# Design review: a minibinder for NusB

The target is the bacterial transcription antitermination protein NusB.

Target sequence: MGGTTRKNNPSKKRSWARRCAVQAIYEWQMTAQEPTLIINRFLANEDLNKADPDYFQELVHQIPIHIEAIDLALNPFLSRPLAQVDPVERAILRVGGYELIHCPTLAYRIIINEAVELAKLFGAEQGHRFINGVLDKLAHTVRPAEIKTRS

Starting binder sequence: RRRTLREFEERAERIIALLEKLGYKESDSHQLAISIPVLEAKRVSEEERDQPLSELEQRNVRRGMMFFLRMLRNSPKKRLPPDAFRALAREVR

Modelled complex:
């Protein structure tokens, strides 16, 4: 009998989906394999047990399609080209950038916090500060109304 | 001095050997292989293996190898024990 209990913590499942997506986008950056092939490998290996699988597939499918726009939006806030940014941090920026631009129902503070946590988990020392700085500046560009109401 | 691809390949091989002793399968090392392109590299000549990597290339390889180890440490399926993580991380340096 389904009571009033909601399914398990959907924001935690989305956090796991972002974690897996960073891994998949890193793989895409290094190999240029088709995103569908990468997605299918994650599904076949059961790597998504804790993750929202639909959100993972959205991220890995859509980020390469929108890559030119995502990179264009990020570039003004980088001191060097994205190709010279550490590949793990590059993947994190591309996931966070996609969410800021294409996921208006996600609050920008959630997006940035998730990216910073991924940078703490996987990035170099101080990489999370770099990620935070870049995505905060991007949020001011693409989410100005949301930022004003937060003051 | 700059390390060569061969030197990173040797360290990755030691990491893979240690992981196999811990019960990891060869498929579990997939992401380590893509961090160092030459691990799949029946395609890489002996001359290329001895080319010094640029400073940026070395940094990217080390960070990719550490990313792999951190993914294993935090894996929900088969978590890498802390002592094993530290031993493997020493090979990345």
């Amino acid at each position: 009998m389904g009571g009033t209990t909601r399914k398990n913590n959907p924001s935690k499942k989305r956090s796991w989906a972002r974690r897996c997506a960073v891994q998949a986008i890193y793989e895409w950056q290094m190999t240029a394999q088709e995103p569908t092939l990468i997605i299918n490998r994650f599904l076949a290996n059961e790597d998504l047990n804790k993750a929202d699988p639909d959100y993972f597939q959205e991220l890995v499918h859509q980020i390469p399609i929108h890559i030119e726009a995502i990179d264009l939006a990020l570039n003004p806030f980088l001191s060097r080209p994205l190709a010279q940014v550490d590949p793990v941090e590059r993947a994190i920026l591309r996931v966070g950038g996609y969410e800021l631009i294409h996921c208006p129902t996600l609050a920008y503070r959630i997006i940035i916090n998730e990216a910073v946590e991924l940078a703490k988990l996987f990035g170099a020392e101080q990489g999370h500060r770099f990620i935070n700085g870049v995505l905060d500046k991007l949020a001011h560009t693409v989410r100005p109304a949301e930022i004003k109401t937060r003051s | 001095r700059r390390r060569t691809l061969r030197e990173f390949e040797e360290r990755a091989e030691r990491i893979i050997a240690l992981l196999e002793k811990l019960g990891y399968k060869e498929s579990d090392s997939h992401q380590l292989a893509i961090s160092i392109p030459v691990l799949e590299a029946k395609r890489v000549s002996e001359e290329e293996r001895d080319q010094p990597l640029s400073e940026l290339e070395q940094r990217n390889v080390r960070r990719g190898m550490m990313f792999f180890l951190r993914m294993l440490r935090n894996s929900p399926k088969k978590r890498l024990p802390p002592d094993a993580f530290r031993a493997l991380a020493r090979e990345v340096r």

All structures and binding effects here are computed predictions, not measurements.

## 1. E40V/A41R/K77S

Of these three binder loop residues, Glu40 and Ala41 have no lasting target contact, while Lys77 hydrogen-bonds to the backbone of NusB Asn45. When E40V/A41R/K77S is introduced into the starting design, predicted binding improves, and this variant becomes the parent for further mutations.

Ser77 hydrogen-bonds to target Asp47 through both backbone and side chain, and binder Ser75 joins in. Val40 stays free, Arg41 grazes target Met30, and binder Phe67 loses contact with target Val22. Hydroxyls suit a carboxylate, so the bonds to Asp47 may explain the gain, though no mutation is tested alone.

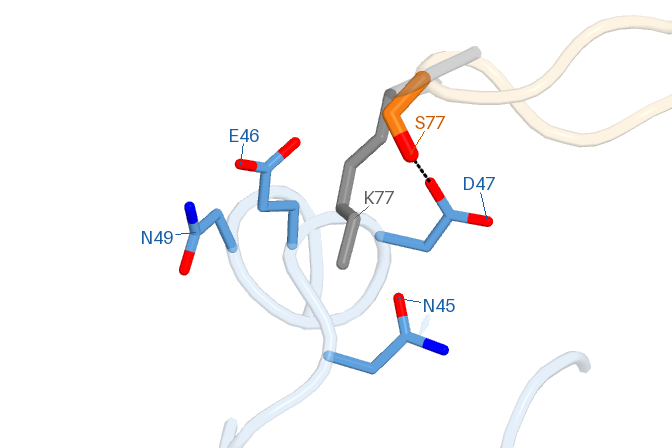
K77S is shown with the old side chain gray, the new one orange, and target Asn45, Glu46, Asp47 and Asn49 blue. Throughout, dashed lines are the polar contacts of just the one model drawn; the text goes by what most predictions agree on, which may be fewer bonds.

## 2. N60L/R63K/S75V

In the parent, Asn60 rests on target Pro87, Arg63 forms a salt bridge with target Asp86, and Ser75 hydrogen-bonds to target Asp47. These mutations, when placed in the parent, shift predicted binding sharply for the worse and are dropped.

No reliable binding pose emerges. Valine lacks serine's hydroxyl, and lysine keeps arginine's charge without its broad hydrogen-bonding group, so two polar attachments may suffer together.

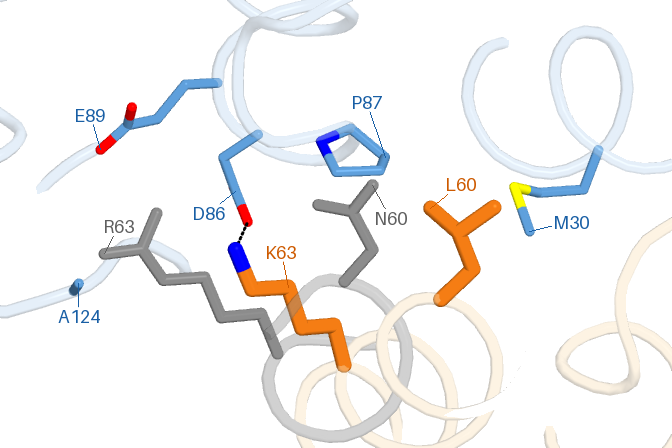
R63K and N60L are shown with target Met30, Asp86, Pro87, Glu89 and Ala124.

## 3. H30R/K78S

His30, on binder helix 2, hydrogen-bonds to target Glu27 and lies against target Arg41; the binder's Lys78 brushes target Asn45. The predicted effect of H30R/K78S is to weaken binding greatly, so the parent stays.

Neither new residue holds a contact, and binder Ser77 loses its backbone bond to target Asp47. Arginine may be too long here, or repelled by the target's Arg41.

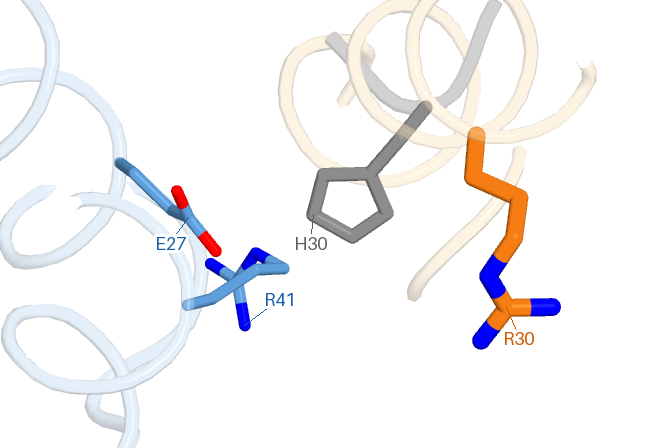
H30R is shown with target Glu27 and Arg41.

## 4. H30T/F67P

Binder His30 touches target Glu27 and Arg41, while Phe67, on helix 4, nestles among target Gln23, Tyr26, Val88 and Phe122. The H30T/F67P variant shows far poorer predicted binding and is set aside.

The binder cannot be placed with confidence. Proline removes the aromatic ring and tends to break helices, and threonine may fall short of histidine's partners.

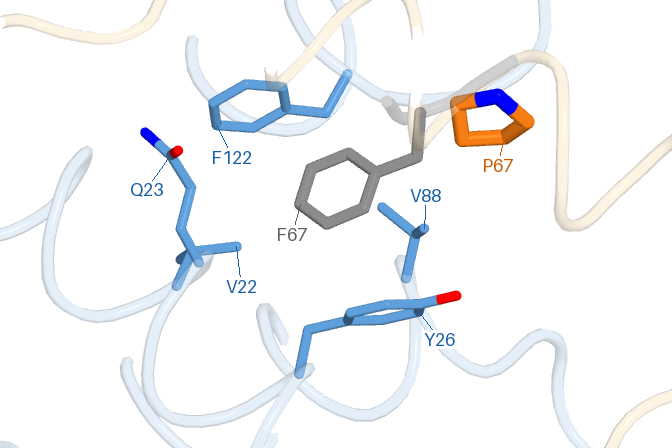
F67P is shown with target Val22, Gln23, Tyr26, Val88 and Phe122.

## 5. F67Y/M71Q/S75A

Binder Phe67 and Met71 share target Gln23 and Phe122 as packing partners, and Ser75 bonds to target Asp47. When these mutations enter the parent, predicted binding declines steeply, and none is kept.

The pose is too uncertain to read contacts from. Plausibly, the variant brings polar groups to a largely hydrophobic patch while taking a useful hydroxyl from the loop.

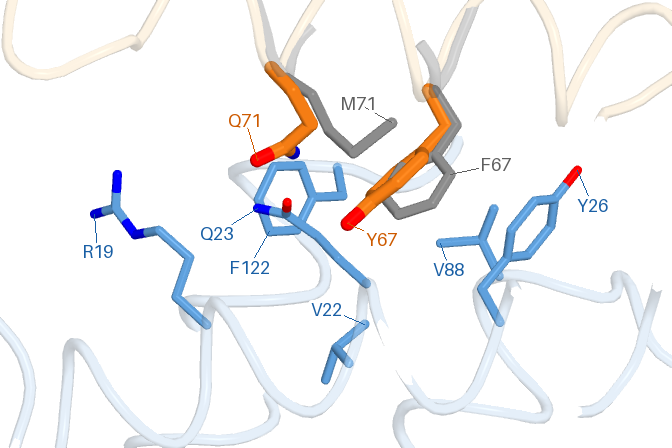
F67Y and M71Q, laid onto the parent's pose, are shown with target residues including Gln23, Tyr26, Val88 and Phe122.

## 6. N60I/M71Q/K78T

The parent's Asn60 sits against target Pro87, Met71 meets target Gln23 and Phe122, and Lys78 just reaches target Asn45. Placed in the parent, N60I/M71Q/K78T shifts predicted binding unfavorably and is discarded.

Ile60 and Gln71 keep the same partners, Thr78 makes no stable contact, and binder His30 stops packing against target Arg41. Glutamine's amide may be costly to bury beside target Phe122, but the contacts do not single out a cause.

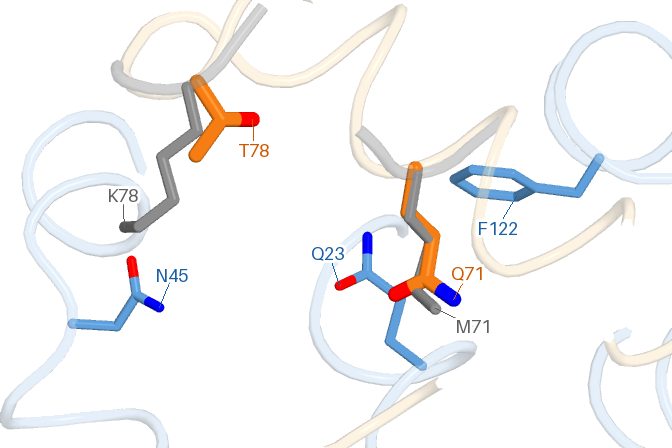
M71Q and K78T are shown with target Gln23, Asn45 and Phe122.

## 7. M71Q/P76V

Binder Met71 lies against target Gln23 and Phe122, and loop residue Pro76 against target Trp16, Asp47 and Lys50. What M71Q/P76V does to predicted binding is weaken it, so the parent stands.

Gln71 retains both partners. Val76 packs with target Trp16 and Lys50 and bonds through its backbone to Asp47, while binder Arg41 gains a hydrogen bond to the backbone of target Gln29. M71Q recurs in losing variants, which suggests that position 71 prefers a nonpolar side chain.

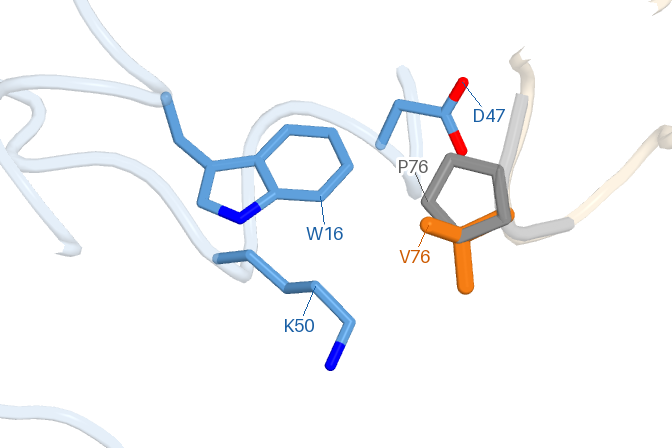
P76V is shown with target Trp16, Asp47 and Lys50.

## 8. R63M/F67Y/R70G

Along binder helix 4, Arg63 pairs with target Asp86, Phe67 fills the hydrophobic patch, and Arg70 hydrogen-bonds to the backbone of target Phe122 and Gly123. The R63M/F67Y/R70G variant shows much poorer predicted binding and goes no further.

No dependable pose is found. Methionine cannot form the salt bridge, tyrosine adds a hydroxyl to bury, and glycine removes a side chain and can loosen the helix; any could contribute.

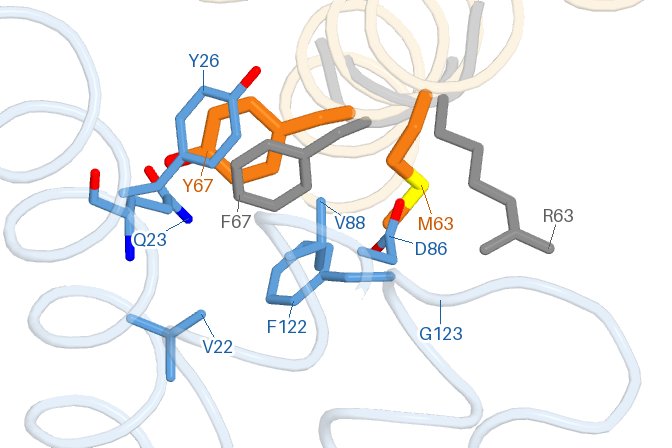
F67Y and R63M, laid onto the parent's pose, are shown with target residues including Tyr26, Asp86, Val88 and Phe122.

## 9. I34D/L56Q

Ile34, on binder helix 2, leans on target Glu27 and Thr31, and Leu56, on helix 4, skims target Gln84. When I34D/L56Q is introduced, predicted binding falls a long way, and the parent is retained.

Neither replacement keeps a steady contact, and binder His30 loses its packing with target Arg41. A likely factor is that aspartate trades hydrophobic surface for a negative charge near target Glu27.

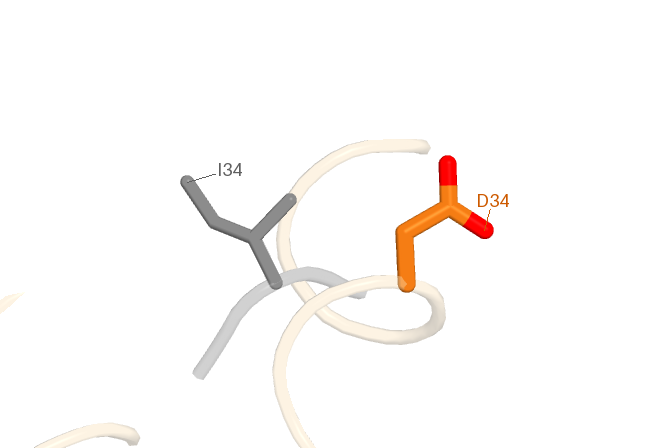
I34D is shown with the parent laid onto the new pose and no target residue near enough to draw.

## 10. V40I/L56F/F67H

Binder Val40 has no regular partner, Leu56 lightly touches target Gln84, and Phe67 contacts target Gln23, Tyr26, Val88 and Phe122. These mutations, placed in the parent, shift predicted binding very unfavorably and are rejected.

The variant has no trustworthy pose. Histidine is smaller and more polar than phenylalanine and probably suits the patch less well, though the other mutations may share responsibility.

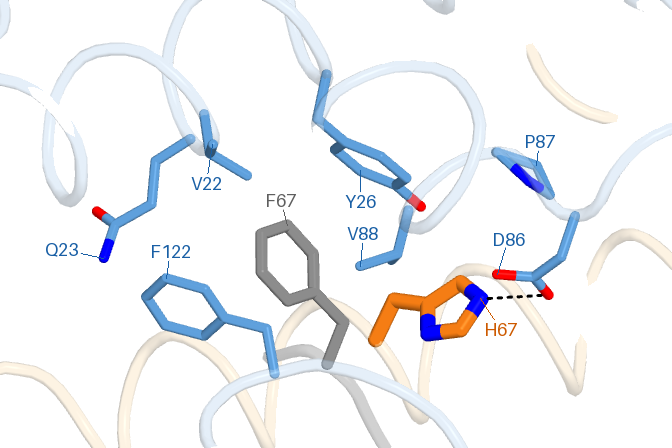
F67H is shown with target residues including Gln23, Tyr26, Val88 and Phe122.

## 11. R70K/P76V

Binder Arg70 lies on target Phe122 and bonds to its backbone and that of Gly123; Pro76 touches target Trp16, Asp47 and Lys50. The predicted effect of R70K/P76V is to strengthen binding, and this variant becomes the parent.

Lys70 keeps the packing and the bond to target Gly123. Val76 rests on target Trp16 and Lys50 and adds a backbone hydrogen bond to Asp47. Binder Leu56 settles against target Gln84, while binder Arg59 approaches the like-charged target Arg80. Valine's backbone NH, absent in proline, may help, but P76V also appears in losing variant 7, so the accompanying mutation matters.

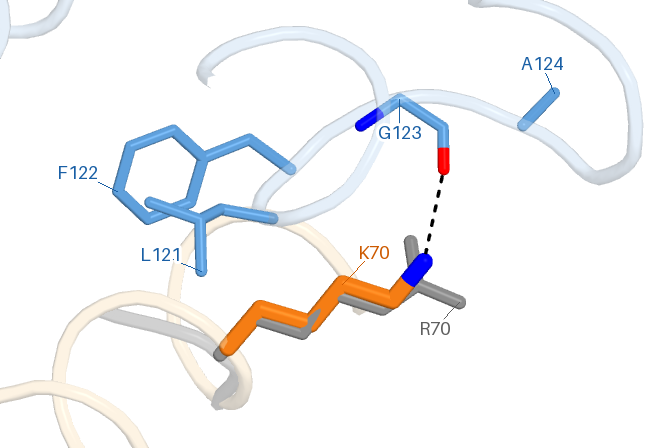
R70K is shown with target Leu121, Phe122, Gly123 and Ala124.

## 12. L56M/R73D/S75L

In the new parent, Leu56 packs against target Gln84, Arg73 grazes target Leu121, and Ser75 bonds to target Asp47. The L56M/R73D/S75L variant shows far poorer predicted binding and is dropped.

The binder moves: Leu75 meets target Cys20 and Phe67 reaches target Val22, while Met56 and Asp73 hold no contacts. Binder His30 and Ile34 both let go of target Glu27, and His30 also leaves target Arg41. Replacing a small hydrogen-bond donor with bulky leucine may drive the displacement.

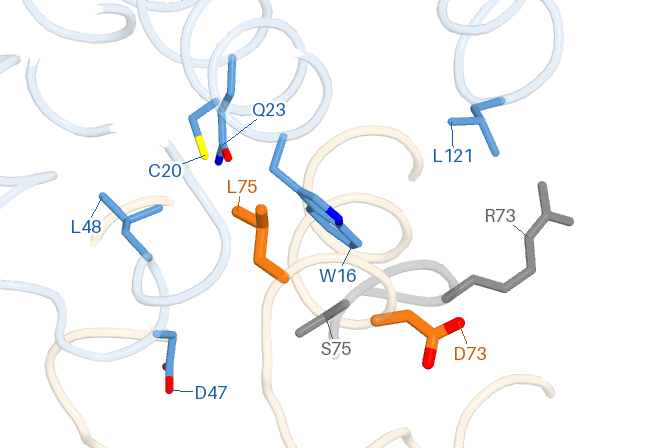
S75L and R73D are shown with target residues including Trp16, Cys20, Asp47 and Leu121.

## 13. K70A/N74D

Binder Lys70 engages target Phe122 and Gly123, and the backbone of Asn74, further along helix 4, hydrogen-bonds to target Arg19. When K70A/N74D enters the parent, predicted binding declines sharply, so neither mutation is kept.

Ala70 only brushes target Phe122, and Asp74 has glancing contact with target Arg19 and Leu121. Alanine seems too short to stand in for lysine, and aspartate forms no compensating salt bridge.

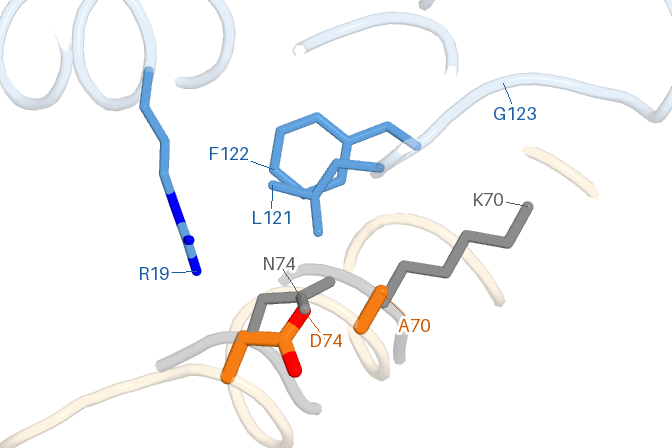
N74D and K70A are shown with target Arg19, Leu121, Phe122 and Gly123.

## 14. I34Q/F67I/N74M

The parent's Ile34 touches target Glu27 and Thr31, Phe67 occupies the hydrophobic patch, and Asn74 bonds through its backbone to target Arg19. Together these mutations shift predicted binding much for the worse, leaving the parent in place.

The docking is uncertain, so new contacts cannot be assigned. Branched isoleucine may fail to reproduce a flat ring's packing, and glutamine makes position 34 more polar.

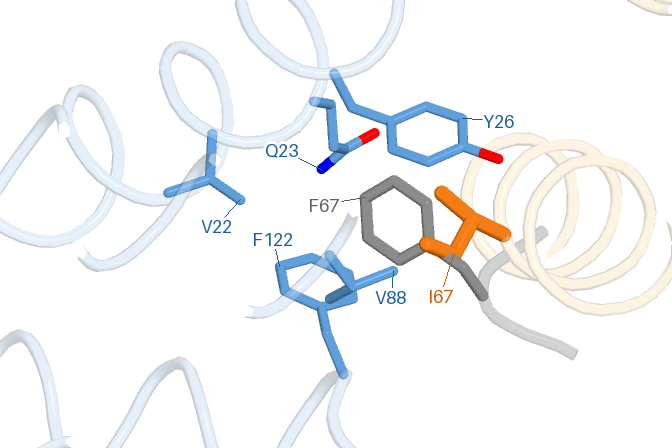
F67I is shown with target Val22, Gln23, Tyr26, Val88 and Phe122.

## 15. N60D/M71I

On binder helix 4, Asn60 rests on target Pro87 and Met71 on target Gln23. What N60D/M71I does to predicted binding is strengthen it, making this variant the parent.

Asp60 and Ile71 keep the same partners, so the contacts do not explain the gain. Isoleucine fits the suspected nonpolar preference at position 71, but neither mutation can be credited separately.

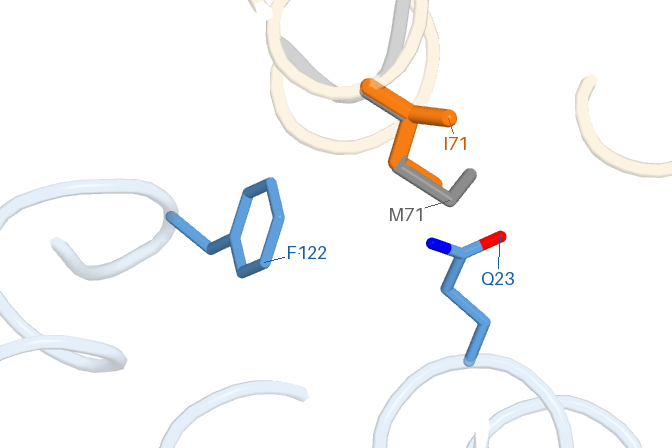
M71I is shown with target Gln23 and Phe122.

## 16. I34V/F68Q

Binder Ile34 lies against target Glu27 and Thr31, whereas Phe68, on helix 4, has no persistent target contact. The I34V/F68Q variant shows essentially unchanged predicted binding, and the parent stays.

Val34 packs with target Tyr26 and Thr31, and Gln68 remains unengaged. Binder Gln31 and Asn74 gain hydrogen bonds to target Gln23 and Arg19 respectively, while Ser77 loses one to target Asp47. Position 34 appears to tolerate a smaller hydrophobic residue.

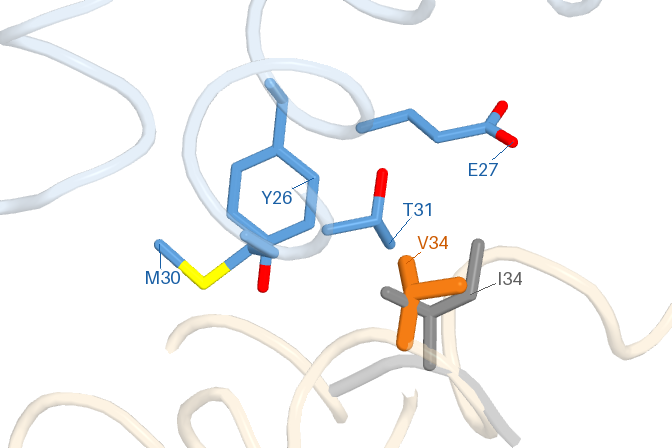
I34V is shown with target Tyr26, Glu27, Met30 and Thr31.

## 17. R63E/K70E

Binder Arg63 forms a salt bridge with target Asp86, packs along target Gly123 and Ala124, and bonds to the backbone of target Phe122. Binder Lys70 also touches Phe122 and Gly123. When R63E/K70E is introduced, predicted binding drops steeply, and the variant is discarded.

No credible pose results. The glutamates probably face repulsion from target Asp86 and cannot donate hydrogen bonds to backbone carbonyls.

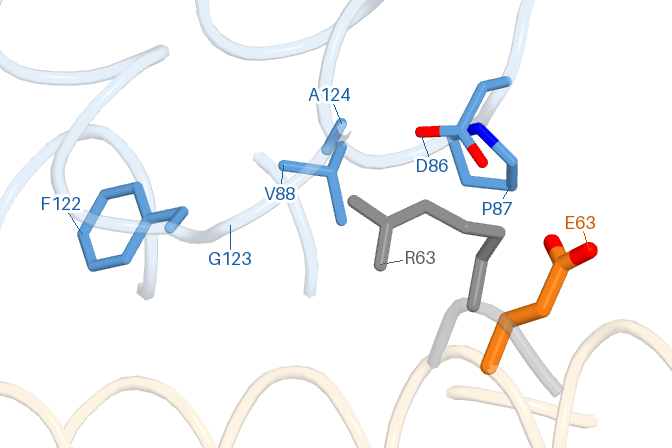
R63E is shown with target residues including Asp86, Phe122, Gly123 and Ala124.

## 18. L56Y/R63Y

Binder Leu56 rests on target Gln84, and Arg63 links target Asp86 with the stretch from Phe122 to Ala124. L56Y/R63Y, when placed in the parent, shifts predicted binding strongly downward and is not adopted.

Tyr56 keeps the Gln84 contact and adds hydrogen bonds to target Arg90 and the backbone of target Ala83. Tyr63 merely packs against target Asp86. Losing arginine's salt bridge and backbone bond apparently outweighs the additions.

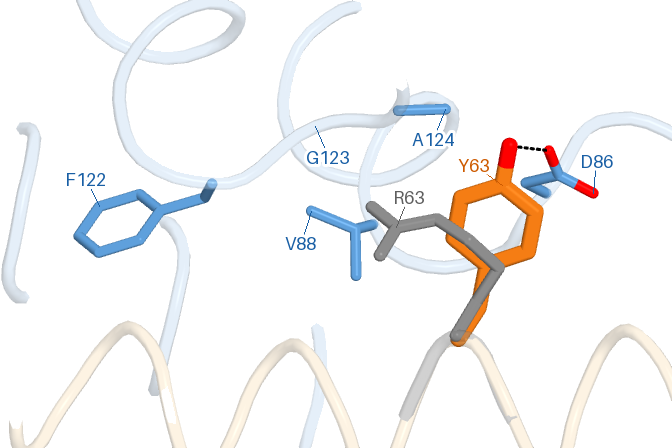
R63Y is shown with target Asp86, Val88, Phe122, Gly123 and Ala124.

## The resulting design

Variant 15 is the best overall. It carries E40V/A41R/N60D/R70K/M71I/P76V/K77S and is predicted to bind far better than the starting design, with a confidently modelled interface.

Final binder sequence: RRRTLREFEERAERIIALLEKLGYKESDSHQLAISIPVLVRKRVSEEERDQPLSELEQRDVRRGMMFFLKILRNSVSKRLPPDAFRALAREVR

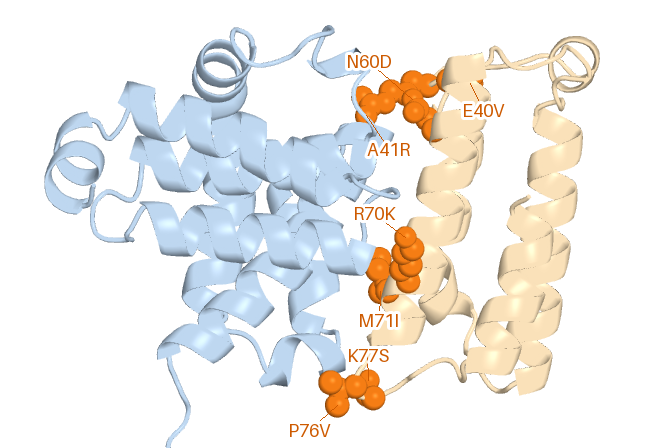
The final complex is shown with NusB pale blue, the binder pale orange, and side chains that differ from the start as orange spheres.

## What NusB wants from a binder

Every variant combines mutations, so preferences at single positions are inferred. On binder helix 4, the predictions favor Phe67 against target Gln23, Tyr26, Val88 and Phe122, flanked by long, positive side chains. Arginine at 63 reaches target Asp86, and lysine or arginine at 70 reaches the target backbone around Gly123. Position 71 appears to suit nonpolar isoleucine or methionine. Position 60 accepts aspartate or asparagine against target Pro87, and Leu56 covers target Gln84.

In the binder's loop, the predictions favor serines at 75 and 77 to hydrogen-bond with target Asp47, and Val76 against target Trp16 and Lys50. On helix 2, they favor His30 beside target Glu27 and Arg41, and isoleucine or valine at 34 against target Thr31.

They argue against replacing binder Phe67, Arg63, His30 or Ser75, since every variant that does so fares far worse, even with substitutes as similar as tyrosine at 67 or lysine at 63. They also disfavor glutamine at 71, tiny or acidic residues at 70, and polar residues at 34. Extra hydrogen bonds at the rim are not expected to make up for losing the central contacts.